# Engineering an antibody Fv against a DUF5659 domain-containing protein

## The starting design and how it sat

The target was a DUF5659 domain-containing protein from the Parcubacteria group, possibly represented here by a single domain.

Target sequence: MTMNQNNKDFRTADLSLTAALCVSGFVVEEMERVSPTRSVFIFQNSAGLQEGVNAYWRGDLRVEPQAFFNQLKTLKARIYER

Starting Fv: VH: EVQLVQSGAEVKKPGSSVKVSCKASGGSFRSSIINWVRQAPGQGLEWMGGINLNVGLANYAQKFQGRVTITADESTSTAYMELSSLRSEDTAVYFCARTDLRNHTGFDIWGQGTMVTVSS VL: QSVLTQPPSASGTPGLRVTISCSGSSSNIGSRYVNWYQHLPGTAPKLLIHSNNERPSGVPDRFSGSKSGTSASLAISGLQSEDEADYYCAALKAISWSSVFGGGTKLTVL

Computed backbone of the complex, before any changes:
């Protein structure tokens, strides 16, 4: 897997992808509120992160289901804390 | 400045279990993966498993699946590795090592190692 | 048996250059970051190279790493007597934080 981008950030508003990446060993560095009900999650980009993103969209990413659900709940709570 | 300090050397009988501790200080515990790596006498380094402290989930090398359990206690900033059904070939130095969850730059901080001797 | 293959030993002359190879497959080196560790027996290993070719702070620039296809290499220029150690390559799969190590190379400085 080779990183094709010079962009140091990976940004997504997709909650499910974000939770899956957290369970897979990545951490959200920053969250930016776009609207009262929408936030963008920011990861440090890397070839490893891109491997996770690609596996997610291929349907090949495997995550522990309770950890995934707990991360969804945690991320939702962060969105509405403000 | 992050440091990892491990528990002391142990002598164990075959068939028993050992639990080695790894206490972190001087940095963020939750933003880490704590890995366990061992080295048997005259042999190379061997990854056993690691725990993602942000979500509390451990992954293990296939060779050790079923015999190793890696846990953590956030209140004491301590990770643990327990290896069961010990055999003489489990005699080794056991290291804990950190990976920073943000950048995944390898095992950048290592504990001092814990000698575990399995003898009858 | 190590998943990654390294020569069991290497030697070099002070002031000259030595390289240590690491061979793997598409499922490890070919698709993962390669890290290198220096290990003086009786001490903890030390990270020398991460992400194929990047040096952590405090590692001299005479250490360099490279990766091509399913192989990786550590080069040490200006070889010094204190470089006598065991050297390990490792392939890190970030999405499961798993690592596999090479068998190690004992470097002797003559």
């Amino acid at each position: 897997m080779t990183m094709n981008q010079n962009n140091k950030d990976f940004r997504t508003a997709d909650l499910s992808l974000t939770a899956a990446l957290c369970v897979s060993g990545f951490v959200v560095e920053e969250m930016e509120r776009v609207s009262p009900t929408r936030s963008v999650f920011i990861f440090q980009n890397s070839a490893g992160l891109q491997e996770g993103v690609n596996a997610y969209w291929r349907g090949d990413l495997r995550v522990e289901p309770q950890a995934f659900f707990n991360q969804l709940k945690t991320l939702k709570a962060r969105i509405y804390e403000r | 400045e992050v440091q990892l300090v491990q528990s002391g050397a142990e002598v164990k009988k075959p068939g028993s279990s050992v639990k080695v501790s790894c206490k972190a200080s001087g940095g963020s515990f939750r933003s880490s993966i704590i890995n366990w790596v061992r080295q048997a006498p005259g042999q190379g380094l061997e990854w056993m498993g690691g725990i993602n402290l942000n979500v509390g989930l451990a992954n293990y090398a296939q060779k050790f699946q079923g015999r190793v359990t890696i846990t953590a206690d956030e209140s004491t900033s301590t990770a643990y590795m327990e290896l069961s059904s010990l055999r003489s070939e489990d005699t080794a130095v056991y290291f804990c090592a950190r990976t920073d969850l943000r950048n995944h730059t390898g095992f950048d901080i290592w504990g001092q190692g814990t000698m575990v001797t399995v003898s009858s | 048996q190590s998943v990654l293959t390294q020569p069991p030993s290497a030697s070099g002359t002070p002031g000259l250059r030595v390289t240590i190879s690491c061979s793997g497959s598409s499922s490890n080196i070919g698709s993962r970051y390669v890290n290198w560790y220096q290990h003086l027996p009786g001490t903890a290993p030390k990270l020398l190279i991460h992400s194929n070719n990047e040096r952590p702070s405090g590692v001299p620039d005479r250490f360099s790493g490279s990766k091509s296809g399913t192989s990786a290499s550590l080069a040490i220029s200006g070889l010094q007597s204190e470089d006598e150690a065991d050297y390990y390559c490792a392939a890190l799969k970030a999405i499961s934080w798993s690592s596999v190590f090479g068998g190690g190379t004992k470097l002797t400085v003559l």

All structures and binding changes below came from a computational model's assessment of predicted interfaces, not from measurement. Numbering runs sequentially along each chain. Residues marked heavy-chain or light-chain belong to the antibody, and unmarked ones to the target.

The Fv gathered around target residues C22 to V27, where a helix gives way to a loop. In CDR-H2, heavy-chain N52 hydrogen-bonded to the backbone of C22, N54 lay against V27, V55 against V23 and Q71, and L57 against E64. In CDR-H3, heavy-chain L101 covered G25 and V27, R102 leaned on V27, and H104 met F26 while hydrogen-bonding to the backbone of G25.

Light-chain Y33, in CDR-L1, rested on A47 and hydrogen-bonded to its backbone. In CDR-L3, light-chain A94 met G48, I95 met F26 and E51, and W97 lay over S24 and G25. Each step was compared with the baseline, the best design up to that point.

## Step 1: light-chain W97S

Against the baseline, light-chain W97S was predicted to be far worse. Tryptophan had spread its flat ring over S24 and G25, whose small size leaves the backbone accessible. With serine, the model found no reliable pose, suggesting that this broad contact helped seat the antibody. The mutation was discarded.

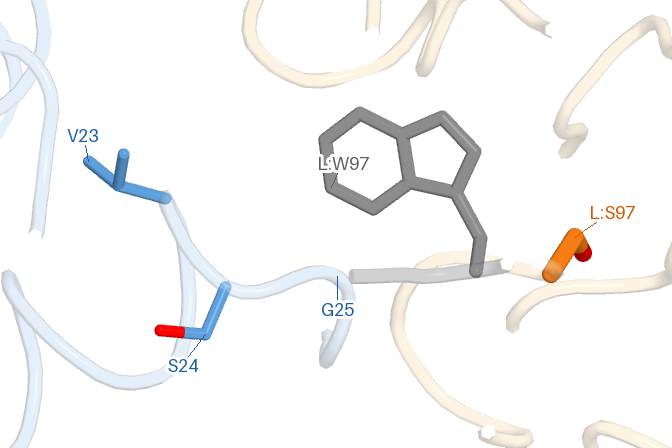
Light-chain W97S, laid onto the earlier design's pose near V23, S24 and G25, with the old side chain gray, the new one orange and the target's residues blue. Here and below, any dashes link polar atoms that lie close in one sampled model; the text goes by what most predictions agree on, which may be fewer bonds.

## Step 2: heavy-chain L57N and light-chain A94V

Together, heavy-chain L57N and light-chain A94V were predicted to enhance affinity. Heavy-chain N57 traded leucine's contact with the charged E64 for a hydrogen bond to the backbone of V23. Light-chain V94 kept G48 and extended to F26 and A47, nonpolar partners suited to its methyl groups.

Heavy-chain V55 lost Q71, and light-chain Y33 lost its hydrogen bond to A47. The gain could not be divided between the mutations, and both entered the baseline.

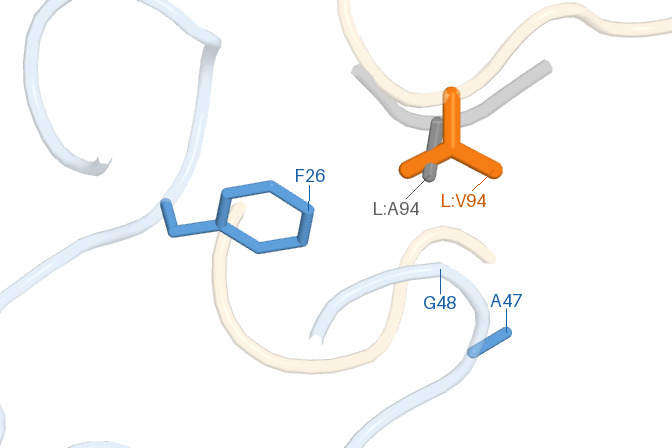
Light-chain A94V beside F26, A47 and G48.

## Step 3: light-chain S96G

For light-chain S96G, the computed verdict on binding was favorable. Serine had only brushed S24, whereas glycine formed a backbone-to-backbone hydrogen bond with it. Glycine's flexibility and lack of a side chain probably let CDR-L3 approach more closely. Although heavy-chain R102 lost a salt bridge with E29, the mutation was carried forward.

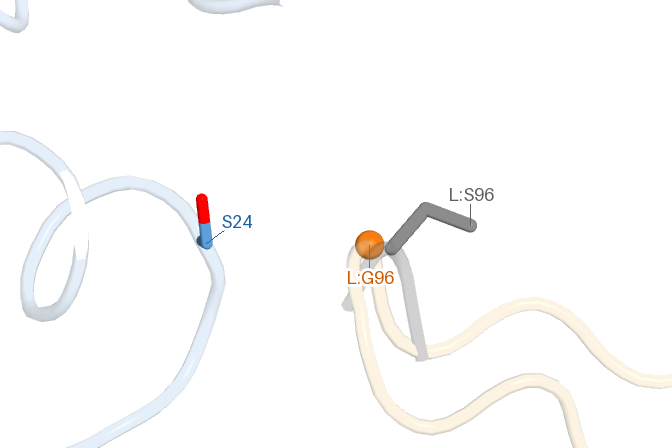
Light-chain S96G beside S24.

## Step 4: heavy-chain L101A

The model estimated that heavy-chain L101A boosted binding. Leucine had pressed against G25 and V27, while alanine only grazed G25, F26 and V27. The contacts alone did not explain the gain, though a smaller residue may have relieved crowding. The mutation joined the baseline.

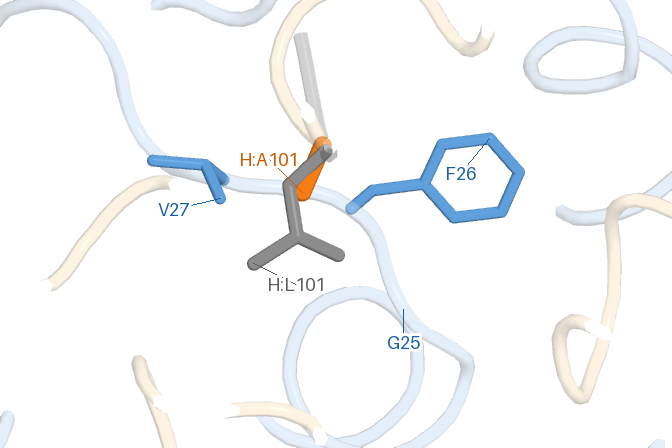
Heavy-chain L101A beside G25, F26 and V27.

## Step 5: heavy-chain N103D

Heavy-chain N103D came out about equivalent to the baseline in predicted binding. Both side chains merely skimmed Q44, S46 and A47, so the added negative charge apparently had little to act on. Asparagine was retained.

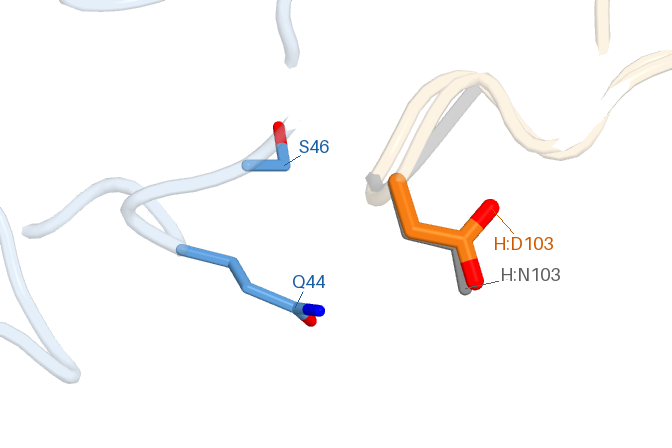
Heavy-chain N103D beside Q44 and S46.

## Step 6: heavy-chain V55R

In the modelled complex, heavy-chain V55R sharply reduced affinity. Valine had nestled against C22 and V23, but the arginine variant could not be placed with confidence. A long, charged side chain was probably a poor match for this small nonpolar patch, and valine stayed.

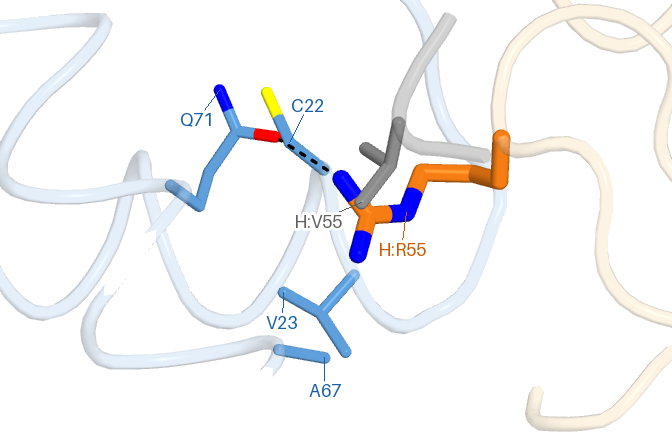
Heavy-chain V55R with C22, V23, A67 and Q71.

## Step 7: heavy-chain V55T and N57G

For heavy-chain V55T with N57G, the predicted verdict was strongly unfavorable. Threonine, shaped like valine but bearing a hydroxyl, met C22 and Q71 instead of C22 and V23. Glycine lost asparagine's hydrogen bond to V23 and made no lasting contact.

Heavy-chain A101 gained V27, but heavy-chain N54 lost it, heavy-chain R102 lost a backbone hydrogen bond to S46, and light-chain V94 left A47. Both mutated positions had let go of V23, so neither could be singled out. The pair was dropped.

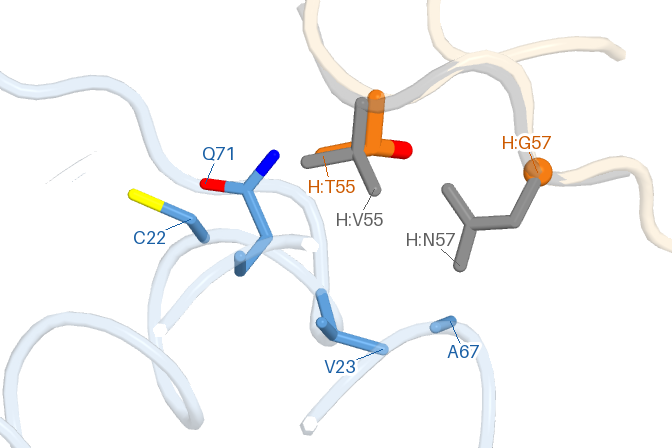
Heavy-chain V55T and N57G with C22, V23, A67 and Q71.

## Step 8: heavy-chain V55S

The model estimated that heavy-chain V55S greatly diminished binding. In place of valine's fit against C22 and V23, serine made only glancing contact with C22 and Q71. The hydrogen bonds from heavy-chain N57 to V23 and R102 to S46 disappeared, as did light-chain Y33's contact with A47.

Every replacement tried here was more polar than valine, suggesting that a compact hydrophobic group held CDR-H2 in place. Valine was kept.

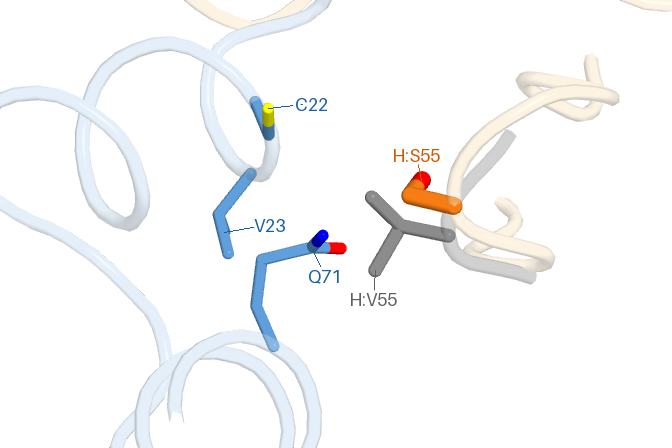
Heavy-chain V55S with C22, V23 and Q71.

## Step 9: heavy-chain N57A

Compared with the baseline, heavy-chain N57A was predicted to bind far worse. Alanine could not replace the amide's hydrogen bond to the backbone of V23 and found no stable contact of its own. Because nothing else changed at the interface, this step pointed to that bond as an important anchor. Asparagine remained.

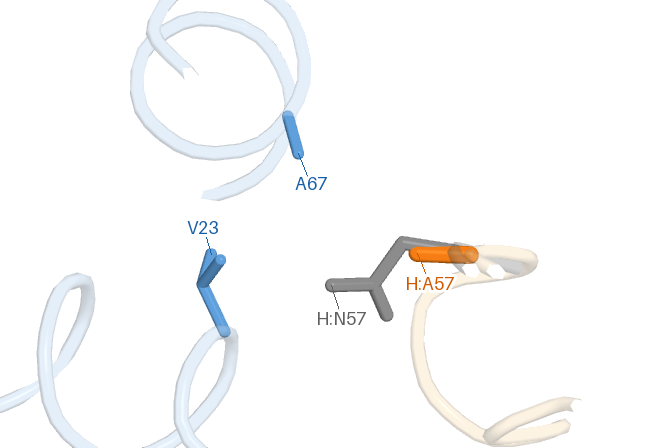
Heavy-chain N57A near V23 and A67.

## Step 10: heavy-chain R102A

Heavy-chain R102A was an affinity-reducing change in the model. Arginine had lain along V27 and made the backbone hydrogen bond to S46, whereas alanine scarcely reached V27, E29 and Q44. Heavy-chain A101 picked up V27 as heavy-chain N54 lost it, and light-chain Y33 and V94 both left A47. Arginine's long reach may have steadied this side of the interface, and the baseline stood.

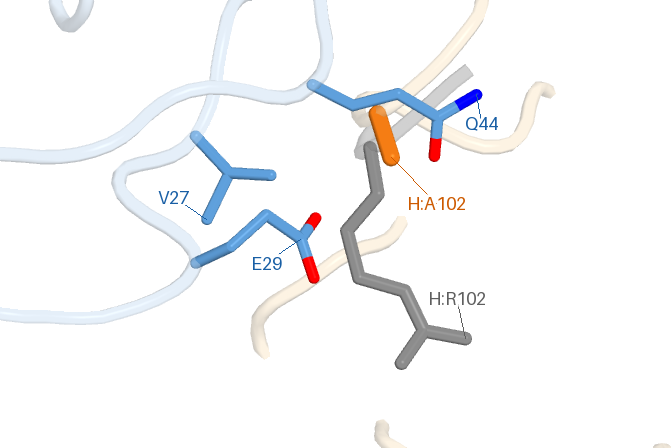
Heavy-chain R102A with V27, E29 and Q44.

## Step 11: heavy-chain N52H and N103L

The computed verdict on heavy-chain N52H with N103L was unfavorable. Histidine preserved the hydrogen bond to the backbone of C22, added another to that of F26, and lay against G25. Leucine turned a faint contact with Q44 into a firm one. Heavy-chain V55 also gained Q71, and light-chain I95 gained L61.

However, heavy-chain R102 lost its bond to S46, and light-chain Y33 and V94 lost A47. The larger residues may have shifted the pose, but their effects could not be separated. Neither was kept.

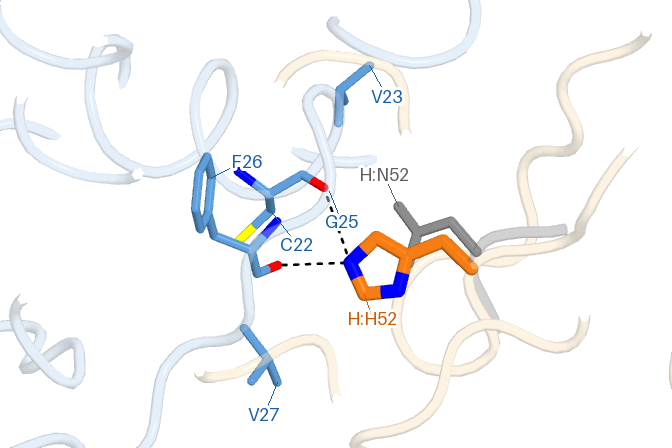
Heavy-chain N52H with C22, V23, G25, F26 and V27.

## Step 12: heavy-chain N54F

The model estimated that heavy-chain N54F weakened binding. The ring kept asparagine's contact with V27 and added C22, both reasonable hydrophobic partners. Yet heavy-chain R102 lost its bond to S46 and light-chain V94 lost A47, hinting that the extra bulk disturbed the wider fit. The mutation was set aside.

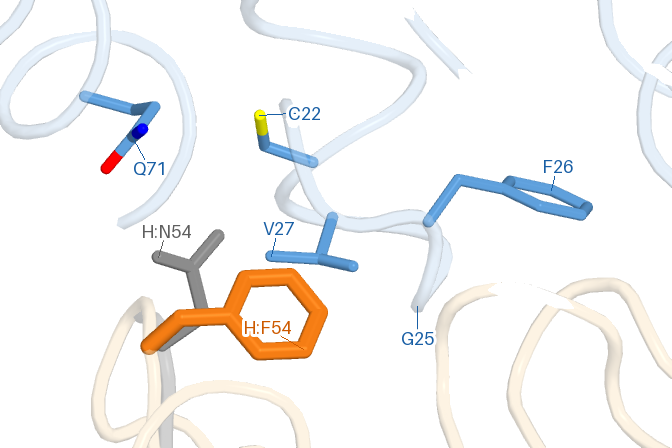
Heavy-chain N54F with C22, G25, F26, V27 and Q71.

## Step 13: light-chain W97Q

Light-chain W97Q fell far below the baseline in predicted binding. Glutamine hardly engaged S24 and G25, which tryptophan had covered, and a new contact between heavy-chain A101 and V27 did not compensate. As with serine, a polar side chain seemed no substitute for the broad aromatic face. Tryptophan stayed.

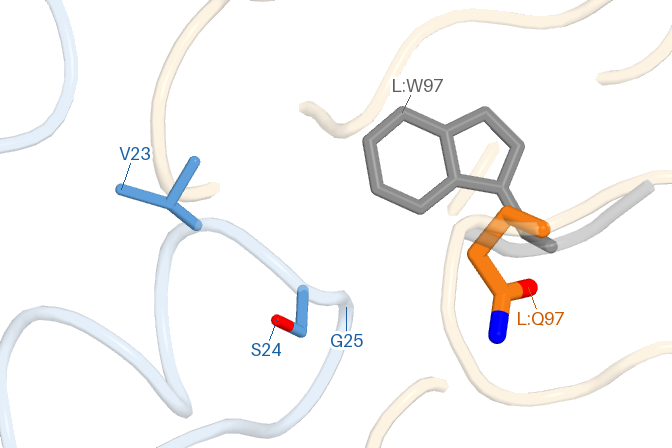
Light-chain W97Q with V23, S24 and G25.

## Step 14: heavy-chain N52T

In complex with the target, heavy-chain N52T was predicted to lower affinity. Threonine lost the hydrogen bond to the backbone of C22 and only brushed G25. Heavy-chain I33 gained G25 and heavy-chain A101 gained V27, while the S46 bond and light-chain V94's contact with A47 vanished.

Since the histidine variant had kept the C22 bond and also declined, albeit with a second mutation, asparagine's shape may have mattered as well as its bonding. It was retained.

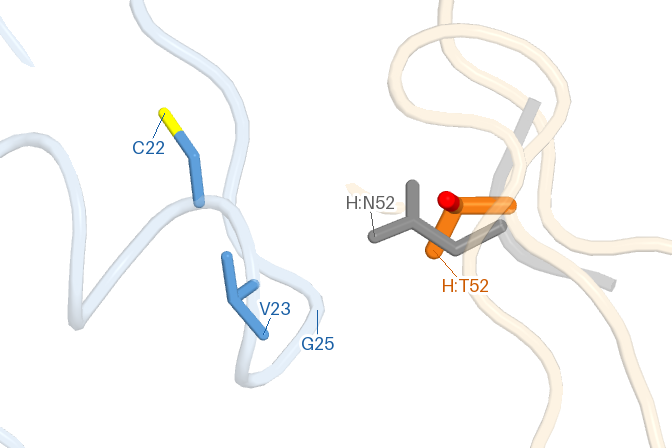
Heavy-chain N52T with C22, V23 and G25.

## Step 15: light-chain Y33V

For light-chain Y33V, the predicted effect on binding was about neutral. Valine gave up tyrosine's contact with A47 without finding a steady alternative, and heavy-chain R102 lost its bond to S46. Neither interaction therefore appeared essential, which cautioned against blaming earlier declines on those losses alone. The baseline was unchanged.

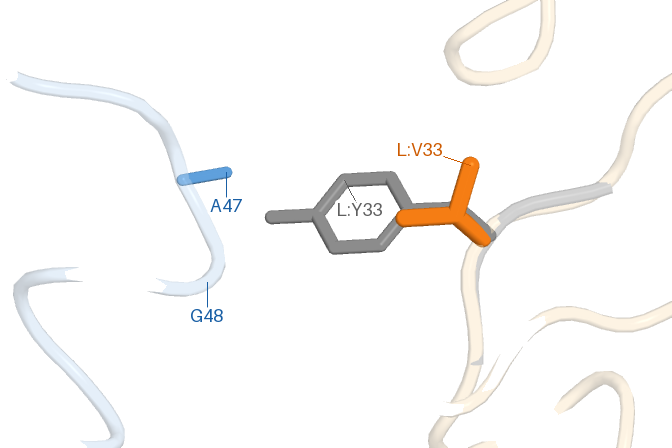
Light-chain Y33V near A47 and G48.

## Step 16: heavy-chain S31K

The model estimated that heavy-chain S31K, in CDR-H1, left binding essentially unchanged. Lysine rested on V27 as serine had, and heavy-chain R102 regained its salt bridge with E29. That probably exposed charge pair brought no evident benefit, and serine was kept.

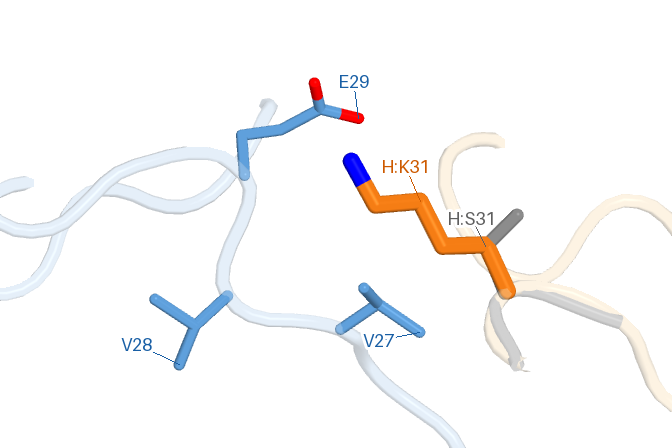
Heavy-chain S31K with V27, V28 and E29.

## The final design

The best design overall carried heavy-chain L57N and L101A with light-chain A94V and S96G. Its interface was modelled with confidence, and it was predicted to bind far better than the starting Fv.

Final Fv: VH: EVQLVQSGAEVKKPGSSVKVSCKASGGSFRSSIINWVRQAPGQGLEWMGGINLNVGNANYAQKFQGRVTITADESTSTAYMELSSLRSEDTAVYFCARTDARNHTGFDIWGQGTMVTVSS VL: QSVLTQPPSASGTPGLRVTISCSGSSSNIGSRYVNWYQHLPGTAPKLLIHSNNERPSGVPDRFSGSKSGTSASLAISGLQSEDEADYYCAALKVIGWSSVFGGGTKLTVL

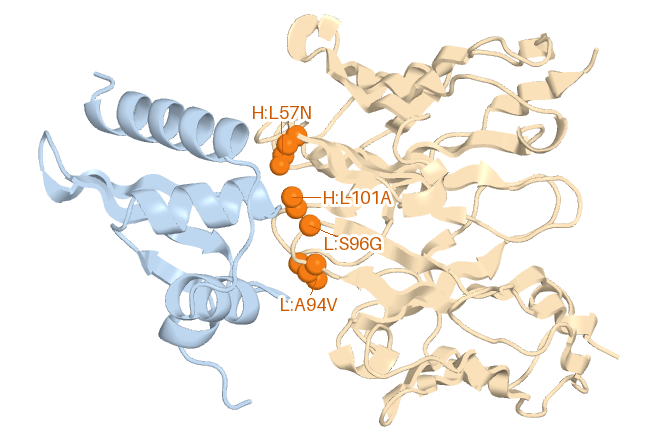
The whole final complex, with the target pale blue, the binder pale orange and the side chains that differ from the start as orange spheres.

## What this target wants from a binder

The predictions favored a close fit around C22 to V27, with hydrogen bonds to the target's backbone. Heavy-chain N52 and N57 supplied amides for C22 and V23, and light-chain G96 bonded to S24 through its own backbone. Between the asparagines, heavy-chain position 55 preferred compact, nonpolar valine, while light-chain position 97 preferred tryptophan's broad ring over S24 and G25.

Heavy-chain position 101 favored small alanine and position 102 long arginine. Light-chain V94 suited the F26, A47 and G48 surface, though it was introduced only in a pair. Heavy-chain H104 and light-chain I95 also held F26 but were never varied. Heavy-chain 31 and 103 and light-chain 33 tolerated the single mutations tried.

The predictions argued most strongly against polar or charged residues at heavy-chain 55, removing the amide at heavy-chain 57, and smaller polar residues at light-chain 97. Aromatic bulk at heavy-chain 54 was also disfavored, a reminder that added contacts did not guarantee better predicted binding.